Side-chain choices for an antibody against RidA

This site on the bacterial enamine deaminase RidA poses a problem of mixed chemistry. Nonpolar side chains lie among acidic and basic ones, spread over helices, strands and an arginine-rich loop. An antibody Fv has to cover the oily surfaces while leaving polar groups either paired or open to water. All structures and binding outcomes here come from prediction, and none has been measured.

Target sequence: MPEIIKVKSGNLTEETSSYSRLVVAGDTIYVSNTAGRNYVTRELPEDVAGQARQALKNIEGALASVGASLRDVVRIRIFVPDRQDKEIVNRIIGETFKGIDPANTTLCTPLGKLELKVEFEVTAYRRRKPDEPEHRFAITLG

Starting Fv: VH: QITLKESGPTLVKPTQTLTLTCTVSGFSLTDYNVHWIRQPPGKALEWLGVIGGLGFAYYNAAFMSRLTITKDNSKNQVVLTMNNMDPVDTATYYCARGPAYNLAFDYWGQGTLVTVSS VL: DIQMTQSPSSLSASVGDRVTITCKASQDIFLGLAWYQQKPGKAPKLLIYDASSRQTGVPDRFSGSGYGTDFTFTISSLQPEDIATYFCQQALILPFTFGQGTKLEIK

Modelled complex:
Amino acid sequence: MPEIIKVKSGNLTEETSSYSRLVVAGDTIYVSNTAGRNYVTRELPEDVAGQARQALKNIEGALASVGASLRDVVRIRIFVPDRQDKEIVNRIIGETFKGIDPANTTLCTPLGKLELKVEFEVTAYRRRKPDEPEHRFAITLG
Amino acid sequence: QITLKESGPTLVKPTQTLTLTCTVSGFSLTDYNVHWIRQPPGKALEWLGVIGGLGFAYYNAAFMSRLTITKDNSKNQVVLTMNNMDPVDTATYYCARGPAYNLAFDYWGQGTLVTVSS
Amino acid sequence: DIQMTQSPSSLSASVGDRVTITCKASQDIFLGLAWYQQKPGKAPKLLIYDASSRQTGVPDRFSGSGYGTDFTFTISSLQPEDIATYFCQQALILPFTFGQGTKLEIK
Repeated sequence: MPEIIKVKSGNLTEETSSYSRLVVAGDTIYVSNTAGRNYVTRELPEDVAGQARQALKNIEGALASVGASLRDVVRIRIFVPDRQDKEIVNRIIGETFKGIDPANTTLCTPLGKLELKVEFEVTAYRRRKPDEPEHRFAITLG
Repeated sequence: QITLKESGPTLVKPTQTLTLTCTVSGFSLTDYNVHWIRQPPGKALEWLGVIGGLGFAYYNAAFMSRLTITKDNSKNQVVLTMNNMDPVDTATYYCARGPAYNLAFDYWGQGTLVTVSS
Repeated sequence: DIQMTQSPSSLSASVGDRVTITCKASQDIFLGLAWYQQKPGKAPKLLIYDASSRQTGVPDRFSGSGYGTDFTFTISSLQPEDIATYFCQQALILPFTFGQGTKLEIK
């Protein structure tokens, strides 16, 4: 049977709102939506670029807790309230995931607090043979 | 060829700060996590902490009050700083690469013995 | 923290013998176990990950098995170059922890 592992970060909202920082279900890792607030200092950068970079760092830390990294990400969902911030966020995602190339969803949608300018949700997949090559194909649509 | 090499002082006096540098080659620090692990003479390995490609660092709770791991991607260097050294901290210190997905360490440095004594 | 306990602490065997080392975790780690070989004065070398998967370049005589809390490492036919200390590691969750090791000697 596939293992289920739930990891919490000590953040109070995980207890009061009943969710985990991440859940491992077999080979798949689900990381909760993640904002750009530093878990230790509680600082939140004022600009969207700073928040995006901090959120990605927080996701990296969550994945590292179970021996995974951003290279294991197969899907990212991007939540950015201000449409004008979409290009900057997409550029940061492009830099960070260059060569990883996950499936991508971007939504312009309100977040839980006005100061939050971006959040990310990632799904990662742990491979059973770490040295096994990745297969890439190009197709023409349309 | 993938390599990791630890460098720094081999003798440290009690209360001093230890700084060790891990220089990597054959892979990018933006792509892989790098861990620090030590082995006291004749004893089991102890995991100290990890730093990821974006600079996130996570530390073993037993050491976190005096341990800092940083890196410089352009110099291919990961730096361990451990304050307030004590003779019980005498050990061989290793840096190691973890595969992005794999929970095990596939490449290790040769290690450097650090002796803490008066 | 998850404690890892190995047995035996030392073992003496002849070339060609089947060697078995066990490792117990203080709580369920599913398949999150690795085995390492360490020769004197050298860094550890990864042999087995995910309890039973051989690392690239590791000879077929090395194998691992187990699930949950009880794990076994086997050398099917001991060779002279296999003199080393062998140890397990739980690789499920930080902080990673290691067994105390099994020193293997040739008679």

Numbering runs sequentially along each chain rather than following an antibody scheme. Antibody residues are marked heavy or light, and unmarked residues belong to the target. Each candidate is made from the baseline, the best design so far, and compared with it.

What does heavy L103Q + light Y49A do to the starting design?

Result: The pair is predicted to be tolerated, and the baseline stays. Light Y49, in the framework, hydrogen-bonds to the R128 backbone and rests against P130, whereas alanine makes no lasting contact. In CDR-H3, heavy Q103 lies against P130 where leucine only grazed R126, which may offset the loss.

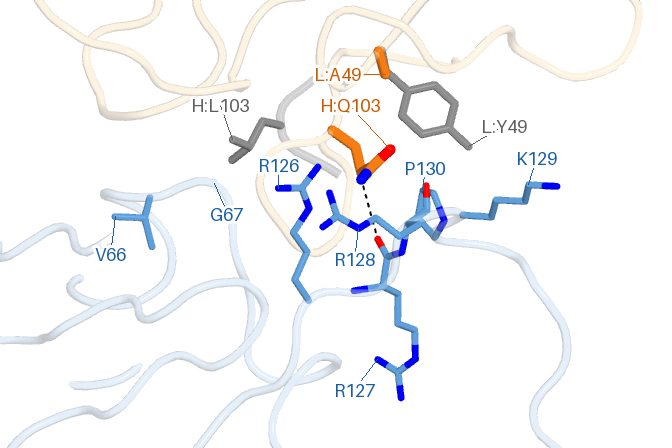
Heavy L103Q + light Y49A near R126, R128 and P130, with old side chains gray, new ones orange and target residues blue. These views use one predicted model apiece and draw its polar contacts as dashes; the text goes by what most predictions agree on, which may be fewer bonds.

How does heavy G53P + heavy Y101F fare?

Result: Little change is expected, and neither replacement is kept. Proline gives up the backbone hydrogen bond from heavy G53, in CDR-H2, to E60. In CDR-H3, heavy F101 loses tyrosine's bond to the R127 backbone but settles against V24, V66 and R126 and bonds backbone to backbone with G67. Light D50 gains a salt bridge to R128, so gains and losses may cancel.

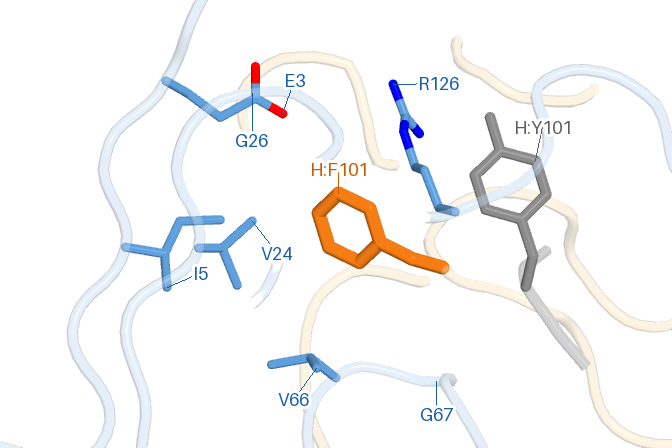
Heavy Y101F near V24, V66, G67 and R126, with the old binder laid onto the new pose.

What follows from light F30R + light I93L?

Result: By the model, this candidate is far less likely to bind. Light F30 in CDR-L1 lies against E3 and I5, while light I93 in CDR-L3 only brushes V7 and S65. The variant cannot be placed reliably. Losing aromatic cover over I5 is a plausible cause, though the replacements are not tested separately.

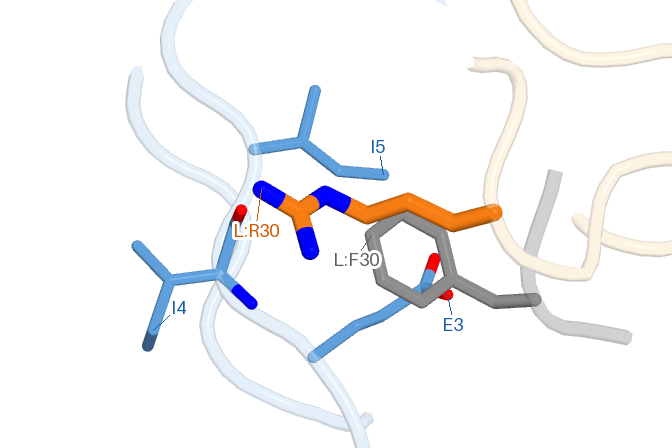
Light F30R beside E3, I4 and I5.

What is the effect of heavy F56L + heavy N102Q?

Result: It is predicted to be very damaging. Heavy F56 in CDR-H2 covers K57, E60 and G61 on a helix, while heavy N102 in CDR-H3 hardly reaches G67. No dependable pose emerges for the pair. Leucine may cover the helix less well than a flat ring, but the glutamine could also contribute.

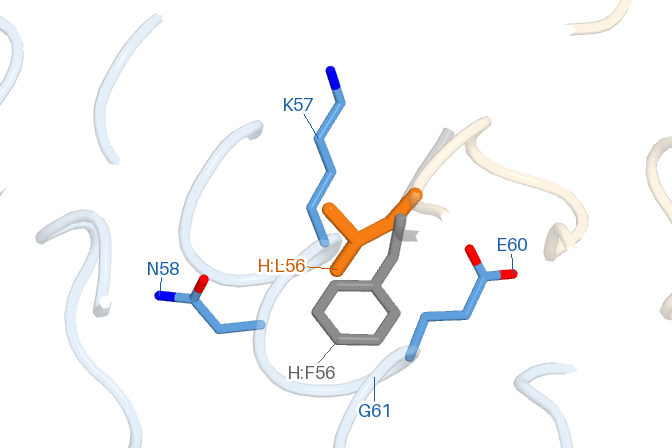
Heavy F56L beside K57, E60 and G61.

How does heavy A100Y compare with the baseline?

Result: It is expected neither to help nor to hurt, and is not kept. Alanine at this CDR-H3 position makes only glancing contact with G67 and D72. Tyrosine finds room against R71, but that contact brings no clear advantage.

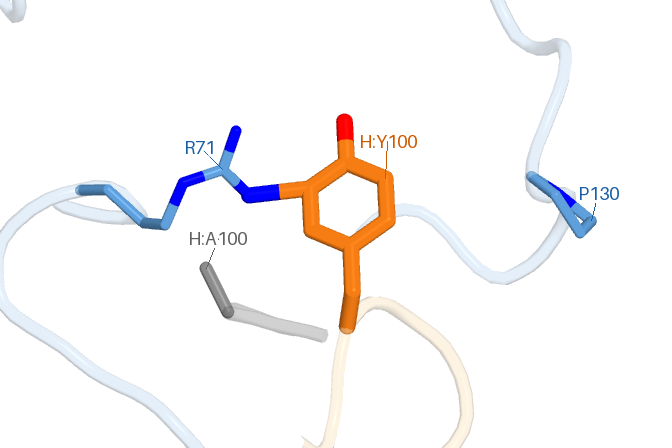
Heavy A100Y near R71 and P130, with the old binder laid onto the new pose.

What happens with heavy G52D?

Result: This replacement is expected to hurt badly. Heavy G52 in CDR-H2 sits just within reach of E60, and the aspartate variant has no trustworthy pose. A side chain probably crowds this close approach, and an acidic one may also repel E60.

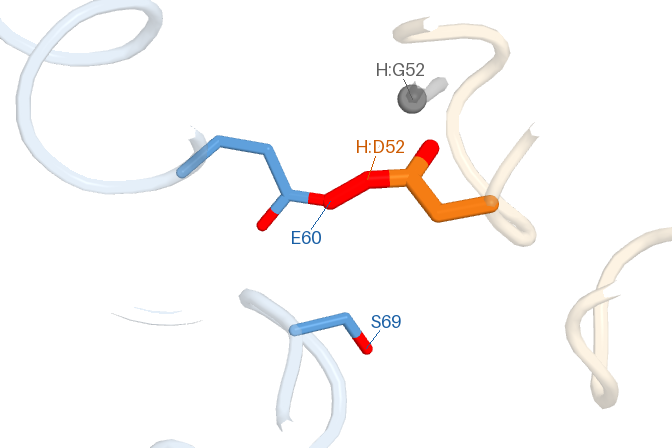
Heavy G52D near E60 and S69.

And with light L92D?

Result: Binding becomes much less likely in the model. Light L92 in CDR-L3 leans on the nonpolar I5. The variant's placement is uncertain, but a carboxylate is costly to strip of water and would presumably be a poor partner for isoleucine.

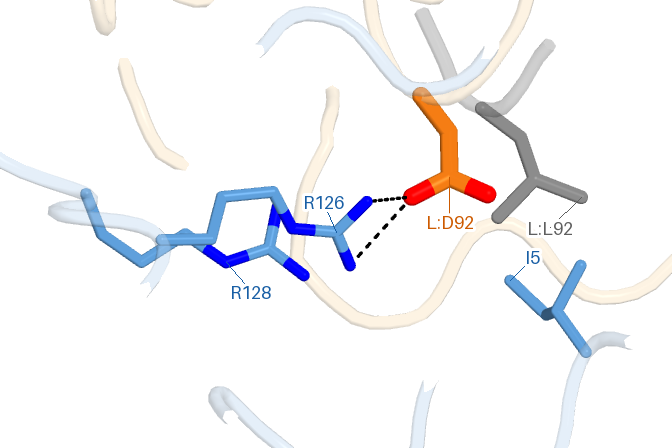
Light L92D near I5, R126 and R128.

What does heavy A100G do?

Result: It is predicted to be highly advantageous and becomes the baseline. Where alanine only skimmed G67, glycine forms a backbone-to-backbone hydrogen bond with it. Heavy Y32 gains a bond to the P130 backbone, heavy P99 meets P130, and the heavy Y101 backbone bonds to R126, although light Y49 leaves P130. Since alanine and bulky tyrosine fare alike, glycine's backbone freedom seems a better explanation than size alone.

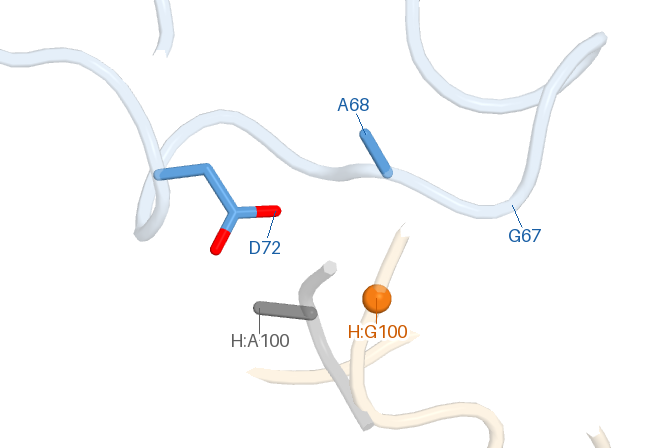
Heavy A100G near G67, A68 and D72, with the old binder laid onto the new pose.

How does heavy G52N + light F30K + light D50E fare?

Result: The trio is expected to hurt greatly. Heavy N52 gains a hydrogen bond to E60, but light K30 loses the ring's contact with I5. In CDR-L2, light E50 keeps aspartate's salt bridge to R128 and drops the one to R126. The pose shifts and CDR-H1 rearranges its contacts around R71, so no single replacement can be blamed.

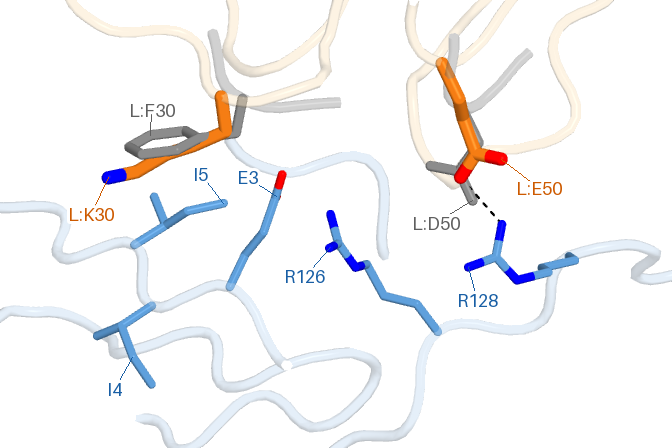
Light F30K + light D50E near E3, I5, R126 and R128.

What comes of heavy N33T + heavy L103W?

Result: The model makes this candidate much less likely to bind. Heavy N33 in CDR-H1 hydrogen-bonds to the A68 backbone, a link the shorter threonine does not keep. Heavy L103 rests on R126 in this baseline, while tryptophan merely grazes R128. Heavy D31 and heavy Y32 also lose hydrogen bonds, suggesting a wider loosening of CDR-H1.

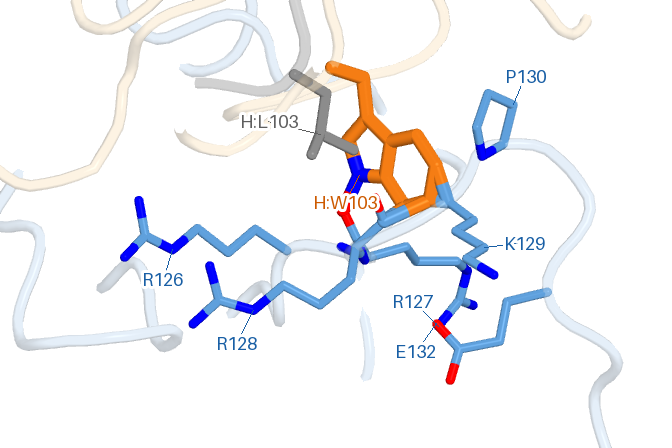
Heavy L103W beside the target loop from R126 to P130.

What is the effect of heavy Y32R?

Result: Severe damage is predicted. This CDR-H1 tyrosine lies against R71 and hydrogen-bonds to both it and the P130 backbone. Arginine still touches R71 but loses those bonds and brings positive charges together, which likely explains the decline. Heavy P99 also slips away from P130.

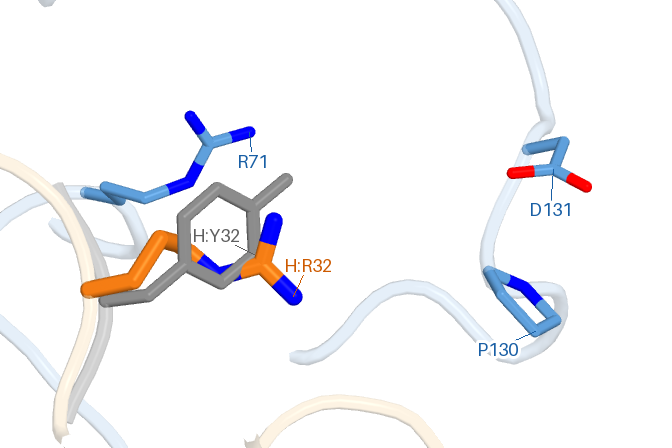
Heavy Y32R near R71, P130 and D131.

How does heavy P99Q + light L94I compare?

Result: This pair is predicted to be tolerated, without displacing the baseline. Heavy Q99 in CDR-H3 touches P130 as proline did. Light I94 in CDR-L3 loses A64 but keeps its contact and backbone bond with S65. The preserved contacts may be enough to absorb the changes elsewhere.

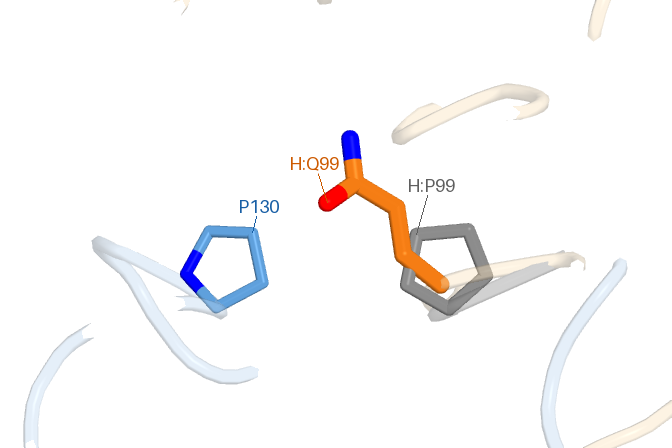
Heavy P99Q beside P130.

What happens with heavy F56W + heavy F105L + light L31R?

Result: Together they are expected to help, and all three enter the baseline. The larger ring of heavy W56 keeps the helix contacts and extends to A64. Light R31 in CDR-L1 forms salt bridges with E3 and D27 where leucine had no stable contact, though it sits near the like-charged R126. Heavy position 105 has no regular partner before or after. Light Y49 also moves against K129 and P130, and the credit cannot be divided among the replacements.

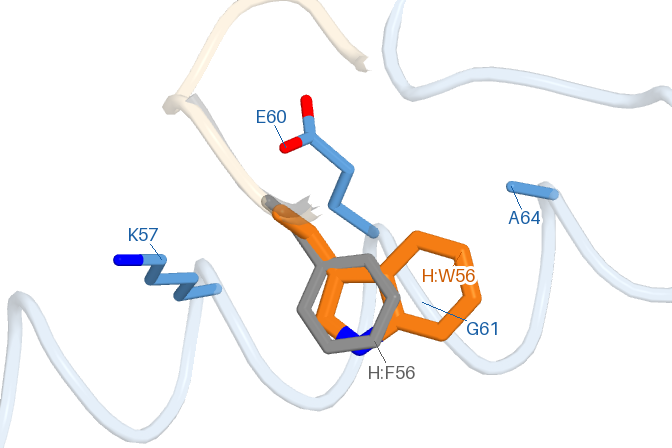
Heavy F56W against K57, E60, G61 and A64.

What follows from heavy D31Y + heavy G55Q?

Result: The candidate is more likely to bind, by the model, and becomes the baseline. Heavy Y31 in CDR-H1 retains the backbone bond to S69, lays its ring against R71 and I100, and hydrogen-bonds to the K98 backbone. Heavy Q55 in CDR-H2 simply keeps glycine's backbone bond to E60. The new contacts belong to tyrosine, although its effect is not isolated.

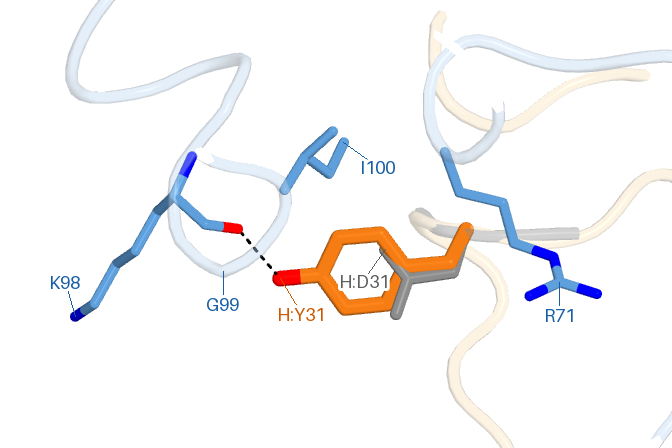
Heavy D31Y near R71, K98 and I100.

What does heavy G52H + heavy L54P + heavy L103G do?

Result: The combination is predicted to be highly damaging. In the baseline, heavy L54 nestles among L56, K57, E60 and L70 and bonds to E60 through its backbone, while heavy L103 meets K129 and P130. The variant cannot be positioned with confidence. Histidine may crowd E60, proline has no backbone NH to donate, and glycine has no side chain to pack, so any could contribute.

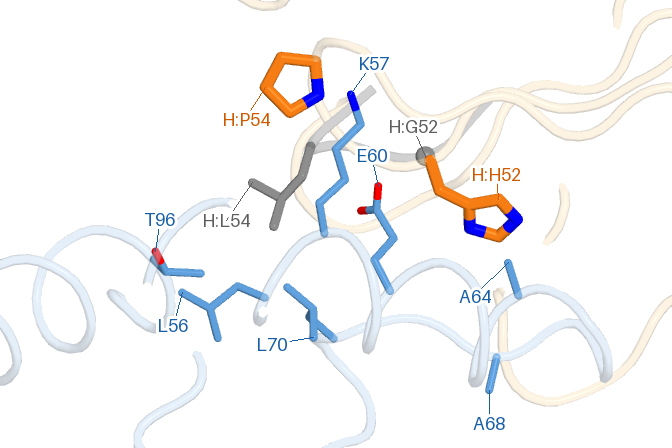
Heavy L54P + heavy G52H near L56, K57, E60 and L70, with the variant laid onto the earlier design's pose.

How does heavy Y101I + light L94M fare?

Result: It is expected to hurt a great deal. Heavy Y101 now spans V24, I29, V66 and R126, and isoleucine misses I29. Light M94 preserves leucine's contacts with A64 and S65. Elsewhere, heavy Q55 loses its bond to E60 and light Y49 leaves K129. A poorer fit in the nonpolar patch is possible, but these modest changes only partly explain so large a decline.

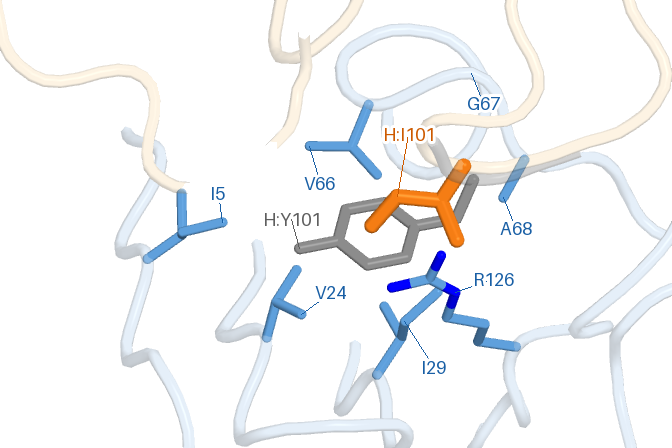
Heavy Y101I among V24, I29, V66 and R126.

What comes of heavy Y101W + light F30I?

Result: Binding is far less likely, according to the model. Heavy W101 keeps tyrosine's partners and adds I5 and a backbone bond with G67, while light I30 still touches E3 and I5. The contacts do not explain this outcome.

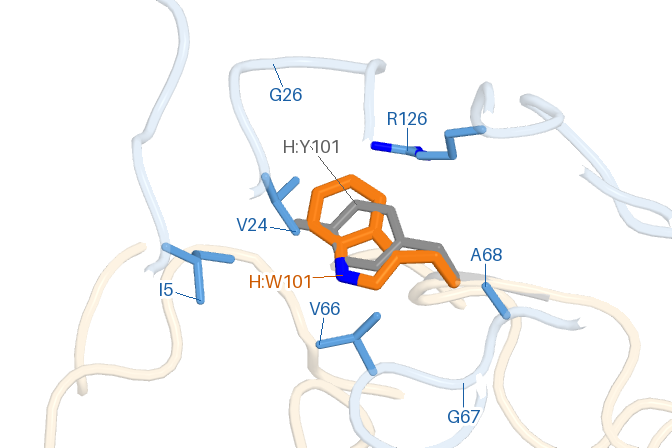
Heavy Y101W near I5, V24, V66, G67 and R126.

The best design of the series carries heavy D31Y + heavy G55Q + heavy F56W + heavy A100G + heavy F105L + light L31R. It is predicted to be far more likely to bind than the start, and its interface is modelled with confidence.

Final Fv: VH: QITLKESGPTLVKPTQTLTLTCTVSGFSLTYYNVHWIRQPPGKALEWLGVIGGLQWAYYNAAFMSRLTITKDNSKNQVVLTMNNMDPVDTATYYCARGPGYNLALDYWGQGTLVTVSS VL: DIQMTQSPSSLSASVGDRVTITCKASQDIFRGLAWYQQKPGKAPKLLIYDASSRQTGVPDRFSGSGYGTDFTFTISSLQPEDIATYFCQQALILPFTFGQGTKLEIK

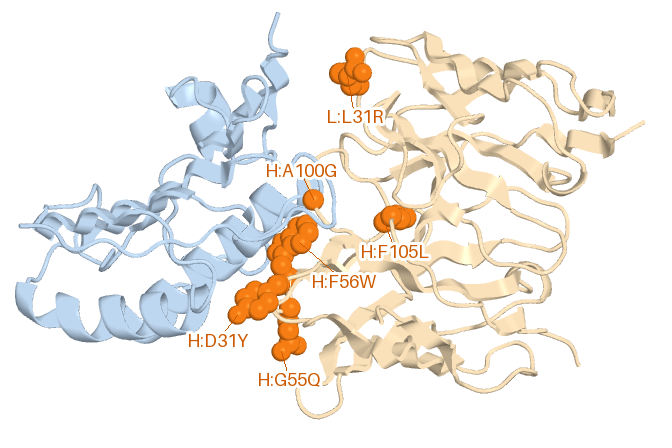
The whole final complex, with the target pale blue, the binder pale orange and side chains that differ from the start as orange spheres.

Against this target, the predictions favor close backbone hydrogen bonding surrounded by aromatic and aliphatic packing. The clearest preference is for glycine at heavy 100, bonded to G67. Beside it, heavy Y101 covers V24, I29, V66 and R126. Phenylalanine is tolerated there in an earlier pairing, while candidates with isoleucine or tryptophan fare poorly. On the helix, the favored CDR-H2 keeps heavy G52, offers its backbone to E60, and packs with heavy L54 and a broad ring at heavy 56.

Around R71, the predictions favor tyrosines at heavy 31 and heavy 32, with heavy N33 reaching the A68 backbone. Nonpolar light F30 and light L92 cover I5, light D50 pairs with R126, and the light L94 backbone holds S65. Heavy 99 and light 49 appear more forgiving. The salt bridges of light R31 are not evident in the final interface, so their value is uncertain.

The replacements to avoid, by the model, are those that put charge against I5, a positive side chain at heavy 32 beside R71, or added bulk at heavy 52. Extra contacts alone do not ensure better predicted binding, and preferences drawn from combined replacements are less certain than those from single ones.